The target is a plasmid stabilization system protein from Calycomorphotria hydatis.

Target sequence: MGRVRWTSAARQDLVDTLRYLAKENEQAARNFVNRLELKESIYTHQPDMGSFFPGLTDEIRYFVVSGYVVLYVTENDGIAIIRLVHGSRDIASLLS

Starting minibinder sequence: MKRIEVEIGDGKHILEFDEETGDVTIYWSKPLGEVDKAFLYFFAEVIAKYDEEDVDLDEAFEAFEEFLKSL

The two are predicted to dock like this:
């Protein structure tokens, strides 16, 4: 059984991202969800595939969806997504 | 805690919203599909509106569960 936990901060990040993309292009928001779902499935089953994010602790891994960095940690039966941020942002300062 | 559980074919899909922490957890027994995309949309559209206090969460979860059963 697969499991993914979205922290409150990550949940809000997703909301903000989808609202932003939908304002520009509804299809962009749908494409983002499609790609996110596919990668979520992959990394939930193979969490070690994600690289560690430079400048953060050795527990935090990431994958990328449409230019957004998805930060996650491994849990016993899946992953916990802790943040979803545009790759142009200073991600280390967001988590300090 | 609010919870939706649906069975599609022989797969089970669950969304839990922890009202105390704000965390959303999604579980599945079969590979991801249309239900899991619907969960992402639901959590982005409906739970976000609950945070803004625009929505009756019980009604929203019930309506969404009915929608999922129509898939």
């Amino acid at each position: 059984m697969g499991r993914v936990r979205w922290t409150s901060a990550a949940r809000q990040d997703l909301v903000d991202t989808l609202r932003y993309l939908a304002k520009e292009n509804e299809q962009a928001a749908r494409n983002f969800v499609n790609r996110l779902e596919l990668k979520e499935s992959i990394y939930t089953h193979q969490p070690d595939m994600g690289s560690f994010f430079p400048g953060l602790t050795d527990e935090i891994r990431y994958f990328v969806v449409s230019g957004y960095v998805v930060l996650y940690v491994t849990e016993n039966d899946g992953i916990a997504i802790i943040r979803l941020v545009h790759g142009s942002r200073d991600i280390a300062s967001l988590l300090s | 805690m609010k919870r939706i559980e649906v069975e599609i074919g022989d797969g089970k899909h669950i969304l839990e919203f922890d009202e105390e922490t704000g965390d959303v957890t999604i579980y599945w027994s079969k590979p991801l599909g249309e239900v899991d995309k619907a969960f992402l949309y639901f959590f982005a559209e409906v739970i976000a509106k609950y945070d803004e206090e625009d929505v009756d969460l019980d009604e929203a979860f019930e309506a969404f569960e009915e929608f999922l059963k129509s898939l």

All structures and binding changes here are computed predictions, unconfirmed by measurement.

The first design makes three mutations in the starting binder, our initial reference: Leu32→Ile, Phe43→Tyr and Lys49→Tyr. Only Phe43, on the first helix, has steady contacts, resting against the target's Trp6, Arg11 and Leu14. Does this improve binding?

Prediction: No, a large regression, with no reliable bound structure. A hydroxyl may be costly in this greasy spot, but any of the three could be responsible.

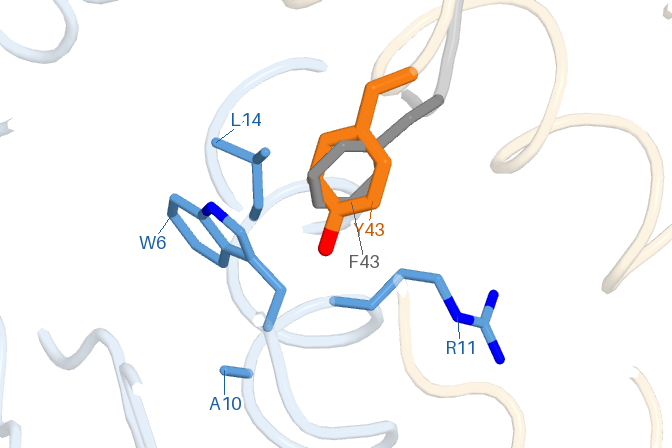
Phe43→Tyr near target Trp6, Arg11 and Leu14, with the old side chain gray, the new one orange and target residues blue. Throughout, dashed lines are the polar contacts of just the one model drawn; the text follows the consensus of the predictions, so the two can differ.

The backbone of binder Gly22, on the third strand, hydrogen-bonds to target Arg11. Which way does affinity move with Gly22→Ile?

Prediction: Downward. Isoleucine touches target Ser8 and Arg11, but the hydrogen bond disappears. A branched side chain probably hinders the close backbone approach that glycine allows.

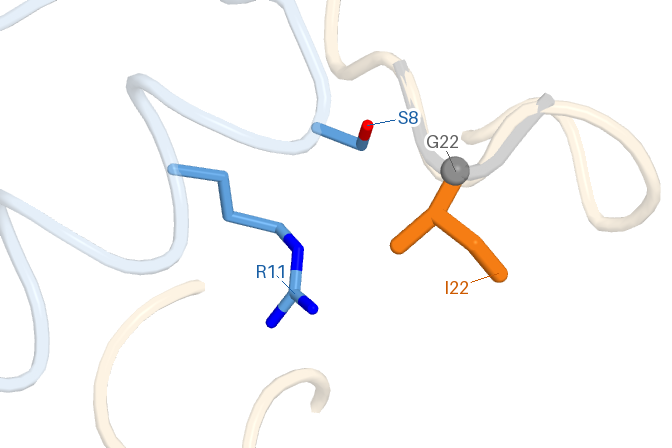
Gly22→Ile beside target Ser8 and Arg11.

Binder Tyr27, on the third strand, lies against target Arg3, and Phe43 against target Trp6, Arg11 and Leu14. Do Tyr27→Met and Phe43→Met tighten or loosen binding?

Prediction: Tighten, by the look of it, and this becomes the reference. The methionines keep those contacts except target Leu14, which binder Ala44 picks up. Flexible chains may settle in more easily than rings, though neither mutation is tested alone.

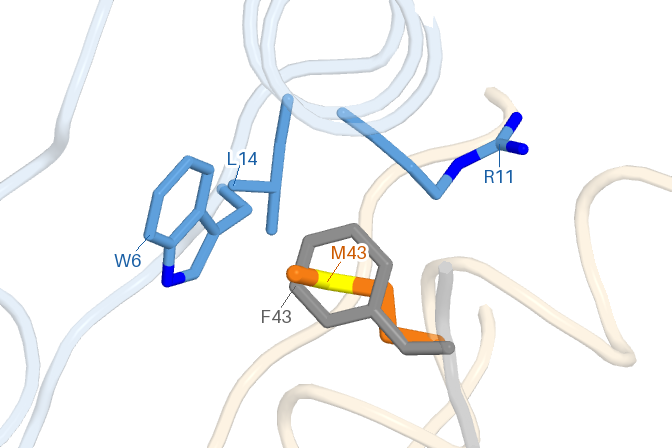
Phe43→Met among target Trp6, Arg11 and Leu14.

Next come Asp23→Trp, Val24→Phe, Thr25→Ser and Leu40→Trp. On the binder's strand, Asp23 forms a salt bridge with target Arg5, Val24 pairs backbones with target Trp6, and Thr25 touches target Arg3. On its helix, Leu40 nestles among target Trp6, Val33, Leu36 and Glu37. Is this an improvement?

Prediction: No, a large regression, without a dependable model of the complex. The three aromatics may crowd the interface, and tryptophan cannot replace the salt bridge.

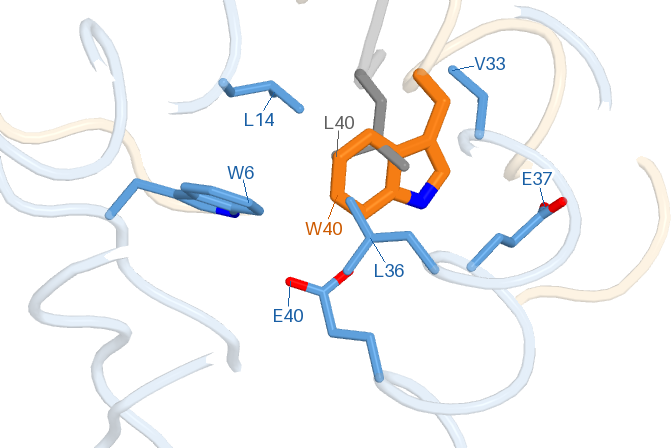
Leu40→Trp with target Trp6, Val33, Leu36 and Glu37.

Binder Thr25 touches target Arg3, while the helix residues Leu40, Tyr41 and Met43 together cover the target around Trp6 and Val33. Where does affinity go with Thr25→Phe, Leu40→Ala, Tyr41→Leu and Met43→Gln?

Prediction: Sharply downward, and no convincing pose emerges. Shrinking position 40 while making position 43 polar plausibly strips away hydrophobic contact, though the four effects cannot be separated.

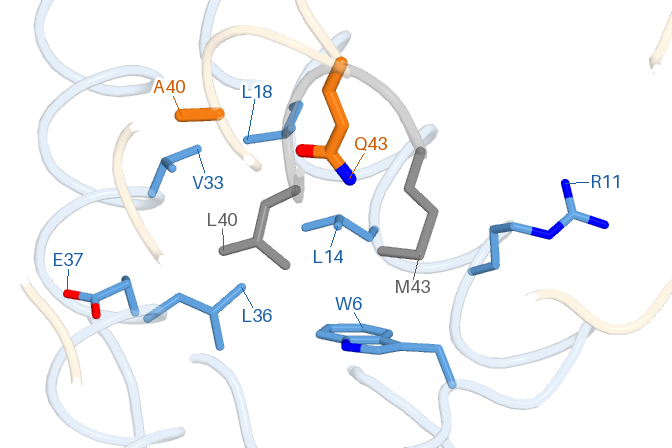
Leu40→Ala and Met43→Gln, overlaid on the reference pose near target Trp6, Arg11 and Val33.

On the binder's second strand, Lys12 and Ile14 only graze target Met1. Do Lys12→Asp and Ile14→Val tighten or loosen binding?

Prediction: Seemingly neither, so the reference stays. The new residues make no lasting target contact, and there was probably little to lose here.

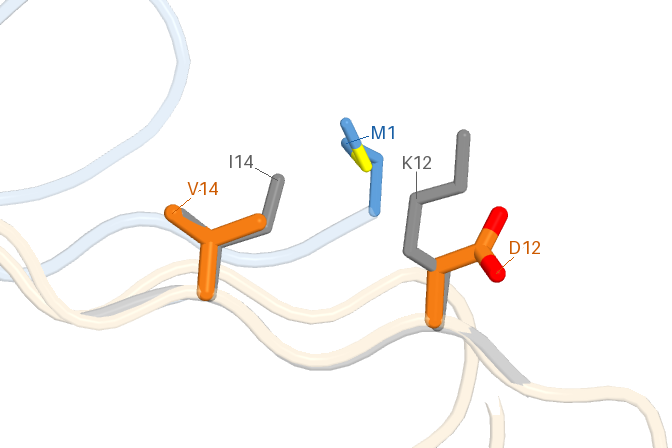
Lys12→Asp and Ile14→Val near target Met1.

Binder Ile26, on the third strand, hydrogen-bonds backbone to backbone with target Val4. Does Ile26→Tyr improve binding?

Prediction: Yes, an improvement, and it is carried forward. Tyrosine keeps the pairing and adds side-chain contact with target Val4, while binder Phe39 now meets target Trp6. The larger ring likely fills space that isoleucine leaves open.

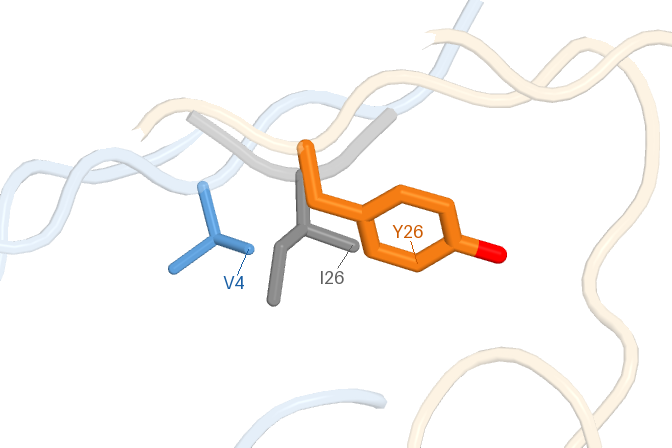
Ile26→Tyr beside target Val4.

The next design combines Asp23→Glu, Tyr26→Ile and Trp28→Tyr along the binder's strand. Asp23 bonds to target Arg5 and Ser8, Tyr26 covers target Val4, and Trp28 spans target Gly2, Arg3, Val4, Thr44 and His45. Which way does affinity move?

Prediction: Downward. Glu23 keeps the salt bridge but loses the Ser8 bond, Ile26 retains only backbone pairing, and Tyr28 reaches just Gly2 and His45. Undoing the previous gain probably hurts, and the smaller ring at 28 may add to the cost.

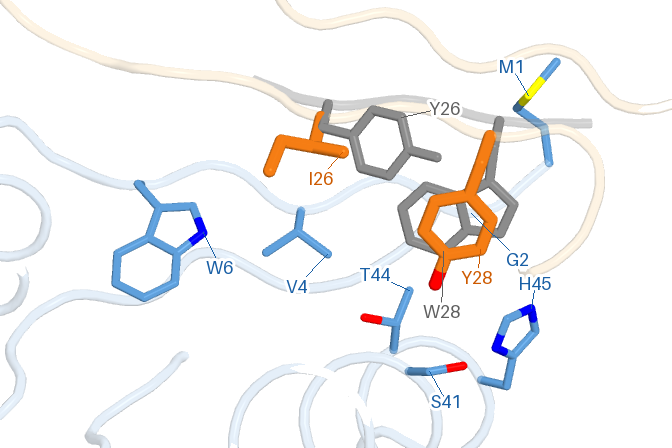
Trp28→Tyr and Tyr26→Ile with target Gly2, Val4, Thr44 and His45.

Binder Leu40 sits among target Trp6, Val33, Leu36 and Glu37. With Leu40→Tyr, is binding tightened or loosened?

Prediction: Loosened, it appears. Tyrosine keeps these neighbors and even hydrogen-bonds to target Glu40, but binder Ala44 loses target Leu14. The ring may prop the helix away from the surface, outweighing the new bond.

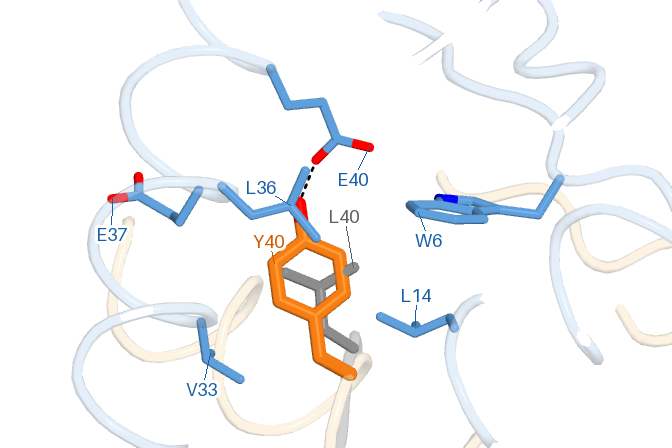
Leu40→Tyr among target Trp6, Val33, Leu36, Glu37 and Glu40.

Now consider Phe17→Met, Asp23→Pro, Tyr26→Lys and Met27→Leu. Binder Phe17, on the second strand, brushes target Arg11, while Asp23, Tyr26 and Met27 engage target Arg5, Val4 and Arg3, respectively. Is binding improved?

Prediction: No, a large regression, with no trustworthy docked arrangement. Proline is a natural suspect because it removes the charge and tends to disrupt strands, but lysine also replaces a useful ring.

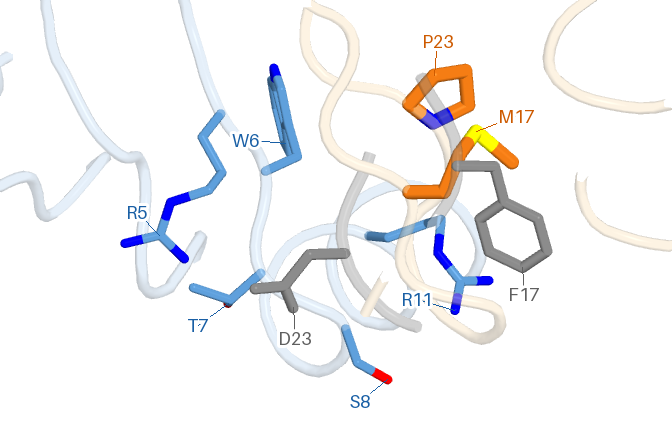
Asp23→Pro and Phe17→Met, overlaid on the reference pose near target Arg5, Ser8 and Arg11.

Binder Asp23 forms a salt bridge with target Arg5, touches target Thr7 and hydrogen-bonds to target Ser8's backbone. Where does affinity go with Asp23→Glu alone?

Prediction: Nowhere; it stays about level, and the reference is unchanged. Glutamate keeps Arg5 and Thr7 but drops the Ser8 bond, suggesting that this bond is dispensable while the charge pair remains.

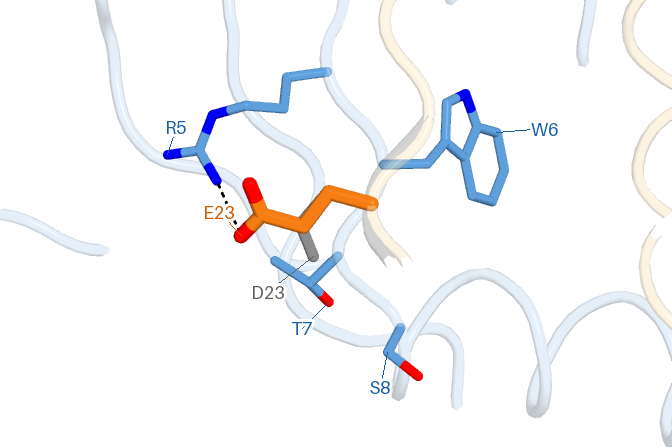
Asp23→Glu beside target Arg5, Thr7 and Ser8.

On the binder's first helix, Asp36 sits close to the target's similarly charged Glu37 and Glu40, and Phe39 touches target Trp6. Phe67, on the second helix, has no steady target contact. Do Asp36→Gly, Phe39→Arg and Phe67→Lys tighten or loosen binding?

Prediction: Tighten, apparently, giving a new reference. Glycine removes the like-charge encounter, Arg39 forms a salt bridge with target Glu40, and Lys67 stays clear of the target. A better charge match to this acidic patch is plausible, though no mutation is isolated.

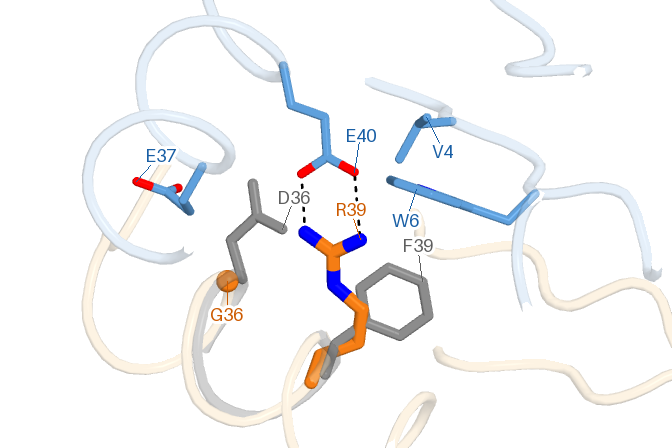
Phe39→Arg and Asp36→Gly near target Trp6, Glu37 and Glu40.

Next are Thr21→Gln, Tyr26→Arg, Lys37→Trp and Glu52→Tyr. The binder's loop residue Thr21 skims target Ser8, and Tyr26 covers target Val4. On the helix, Lys37 lies against target Val33, Asn34 and Glu37, and Glu52 pairs with target Arg19. Is this an improvement?

Prediction: No, a large regression, despite new contacts. Arg26 forms salt bridges with target Glu37 and Glu40, Trp37 reaches target Arg30, and Tyr52 bonds to target Gln12. The losses probably weigh more: position 26 no longer covers Val4, binder Leu40 leaves target Trp6, and the salt bridges at binder positions 39 and 52 vanish.

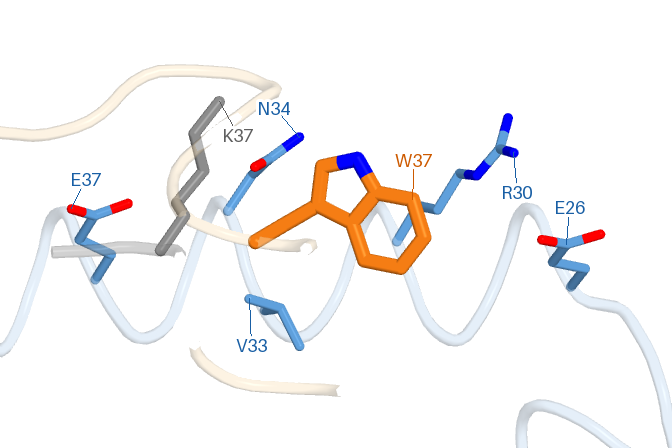
Lys37→Trp near target Arg30, Val33, Asn34 and Glu37.

Binder Asp23, Arg39 and Asp51 form salt bridges with target Arg5, Glu40 and Arg11, respectively, while Gly33, early in the first helix, grazes target Glu37. Which way does affinity move with Asp23→Glu, Gly33→Pro, Arg39→Met and Asp51→Glu?

Prediction: Upward, and all four enter the reference. Both glutamates keep their salt bridges, while Met39 has no steady target contact. The contacts do not explain the gain. Proline might steady the start of the helix, or Glu51 might reach its partner more comfortably.

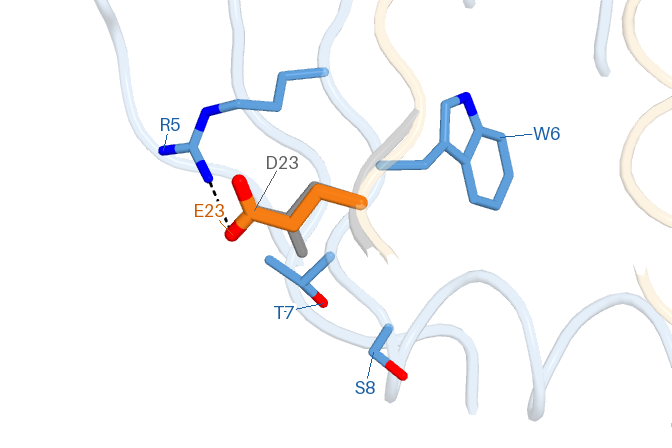
Asp23→Glu with target Arg5, Trp6, Thr7 and Ser8.

Neither Met39 nor the binder's loop residues Asp10 and Val55 steadily touch the target. With Asp10→Gly, Met39→Arg and Val55→Ile, is binding tightened or loosened?

Prediction: Seemingly neither, so the reference stands. Arg39 restores the salt bridge to target Glu40, and the loop positions remain out of contact. Unless the effects cancel, that bridge is worth little, hinting that removing Asp36 mattered more than adding arginine earlier.

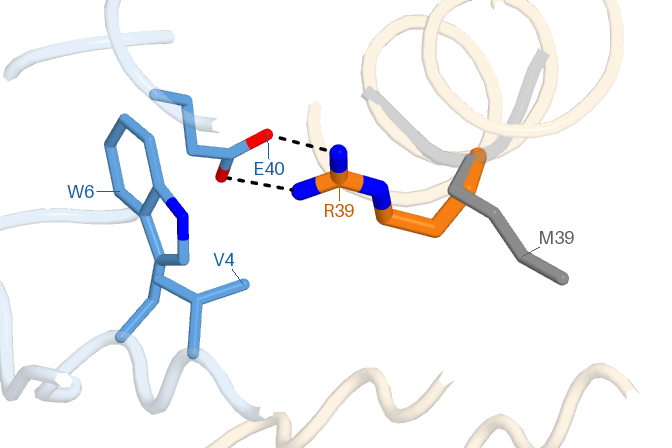
Met39→Arg near target Val4, Trp6 and Glu40.

Binder Thr21 brushes target Ser8, and Glu52 pairs with target Arg19. Do Thr21→Asp and Glu52→Arg improve binding?

Prediction: No, a regression. Asp21 remains marginal, while Arg52 puts a positive charge beside the target's positive Arg19. Trading attraction for repulsion is the likeliest cause.

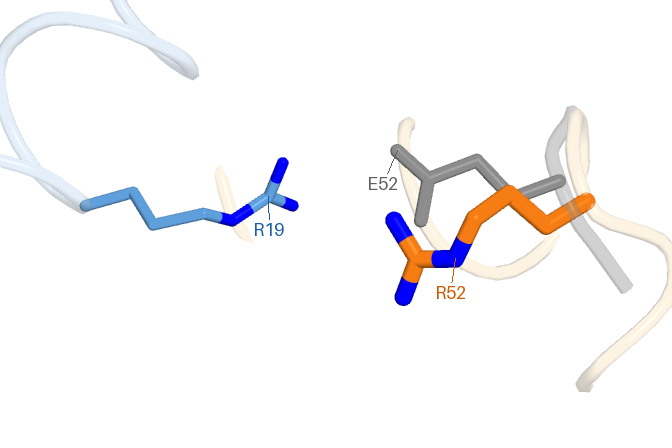
Glu52→Arg beside target Arg19.

Binder Met43 rests against target Trp6 and Arg11. Where does affinity go with Met43→Trp?

Prediction: Downward. Tryptophan keeps Trp6 but loses Arg11, although binder Ile47 gains contact there. The rigid double ring probably fits this space less well than a pliable chain.

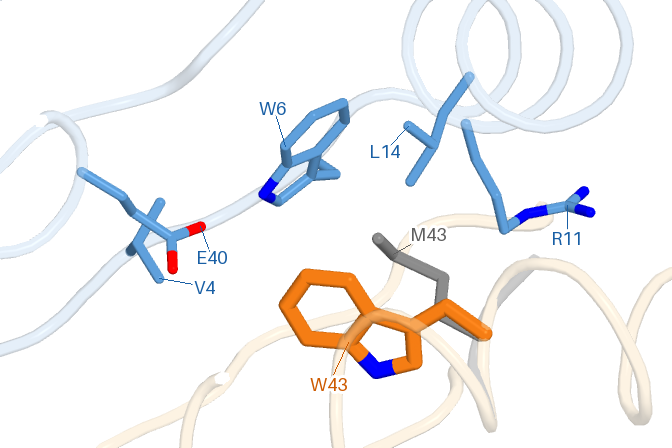
Met43→Trp among target Trp6, Arg11 and Leu14.

Along the binder's first helix, Met43 contacts target Trp6 and Arg11, Ile47 grazes that same arginine, and Glu52 pairs with target Arg19. Do Met43→Ala, Ile47→Val and Glu52→Ile tighten or loosen binding?

Prediction: Loosen, by the look of it. Val47 settles against Arg11, but Ala43 no longer reaches Trp6 and Ile52 gives up the salt bridge. Either loss could account for the decline.

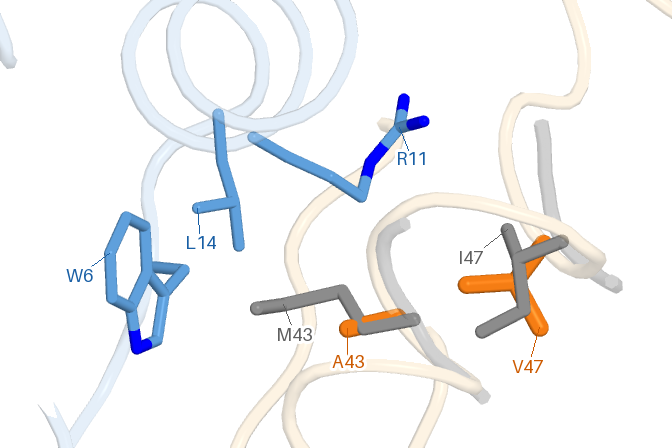
Met43→Ala and Ile47→Val near target Trp6, Arg11 and Leu14.

The best design overall is the reference established by Asp23→Glu, Gly33→Pro, Arg39→Met and Asp51→Glu. It also carries Ile26→Tyr, Tyr27→Met, Asp36→Gly, Phe43→Met and Phe67→Lys. Its modelled interface is confident, and it is predicted to bind far better than the starting design.

Final sequence: MKRIEVEIGDGKHILEFDEETGEVTYMWSKPLPEVGKAMLYFMAEVIAKYEEEDVDLDEAFEAFEEKLKSL

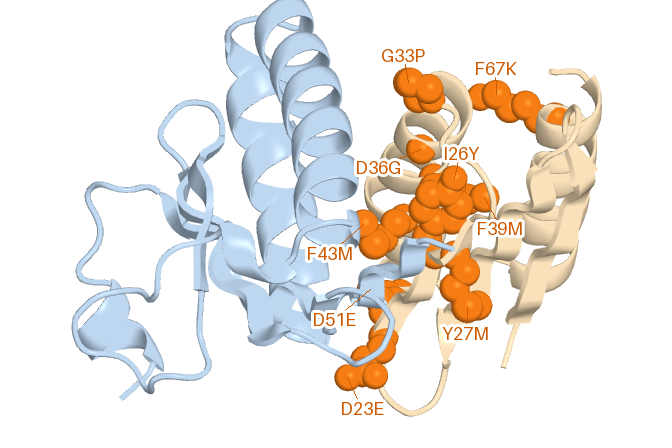
The final complex, with the target pale blue, the binder pale orange and side chains that differ from the start shown as orange spheres.

For this target, the predictions favor a binder that combines a paired strand with a closely fitted helix. The backbone at binder positions 24, 26 and 28 pairs with target Trp6, Val4 and Gly2. Tyrosine at 26 adds cover for Val4, tryptophan at 28 appears useful for reaching target Thr44 and His45, and glycine at 22 preserves the backbone bond to target Arg11.

On the helix, the predictions favor medium-sized hydrophobic side chains around target Trp6: leucine at binder position 40 and methionine at 43. Tyrosine at 40 and tryptophan at 43 each fare worse alone, and designs with alanine at either position also decline, though alongside other mutations.

The favored charges are acids at binder positions 23, 51 and 52, facing target Arg5, Arg11 and Arg19, with aspartate and glutamate about equal at 23. The models argue for avoiding a positive charge at 52 and, more tentatively, an acid at 36 beside target Glu37 and Glu40. Extra polar bonds to that acidic patch show no clear benefit, and seem a poor trade when they cost hydrophobic contact.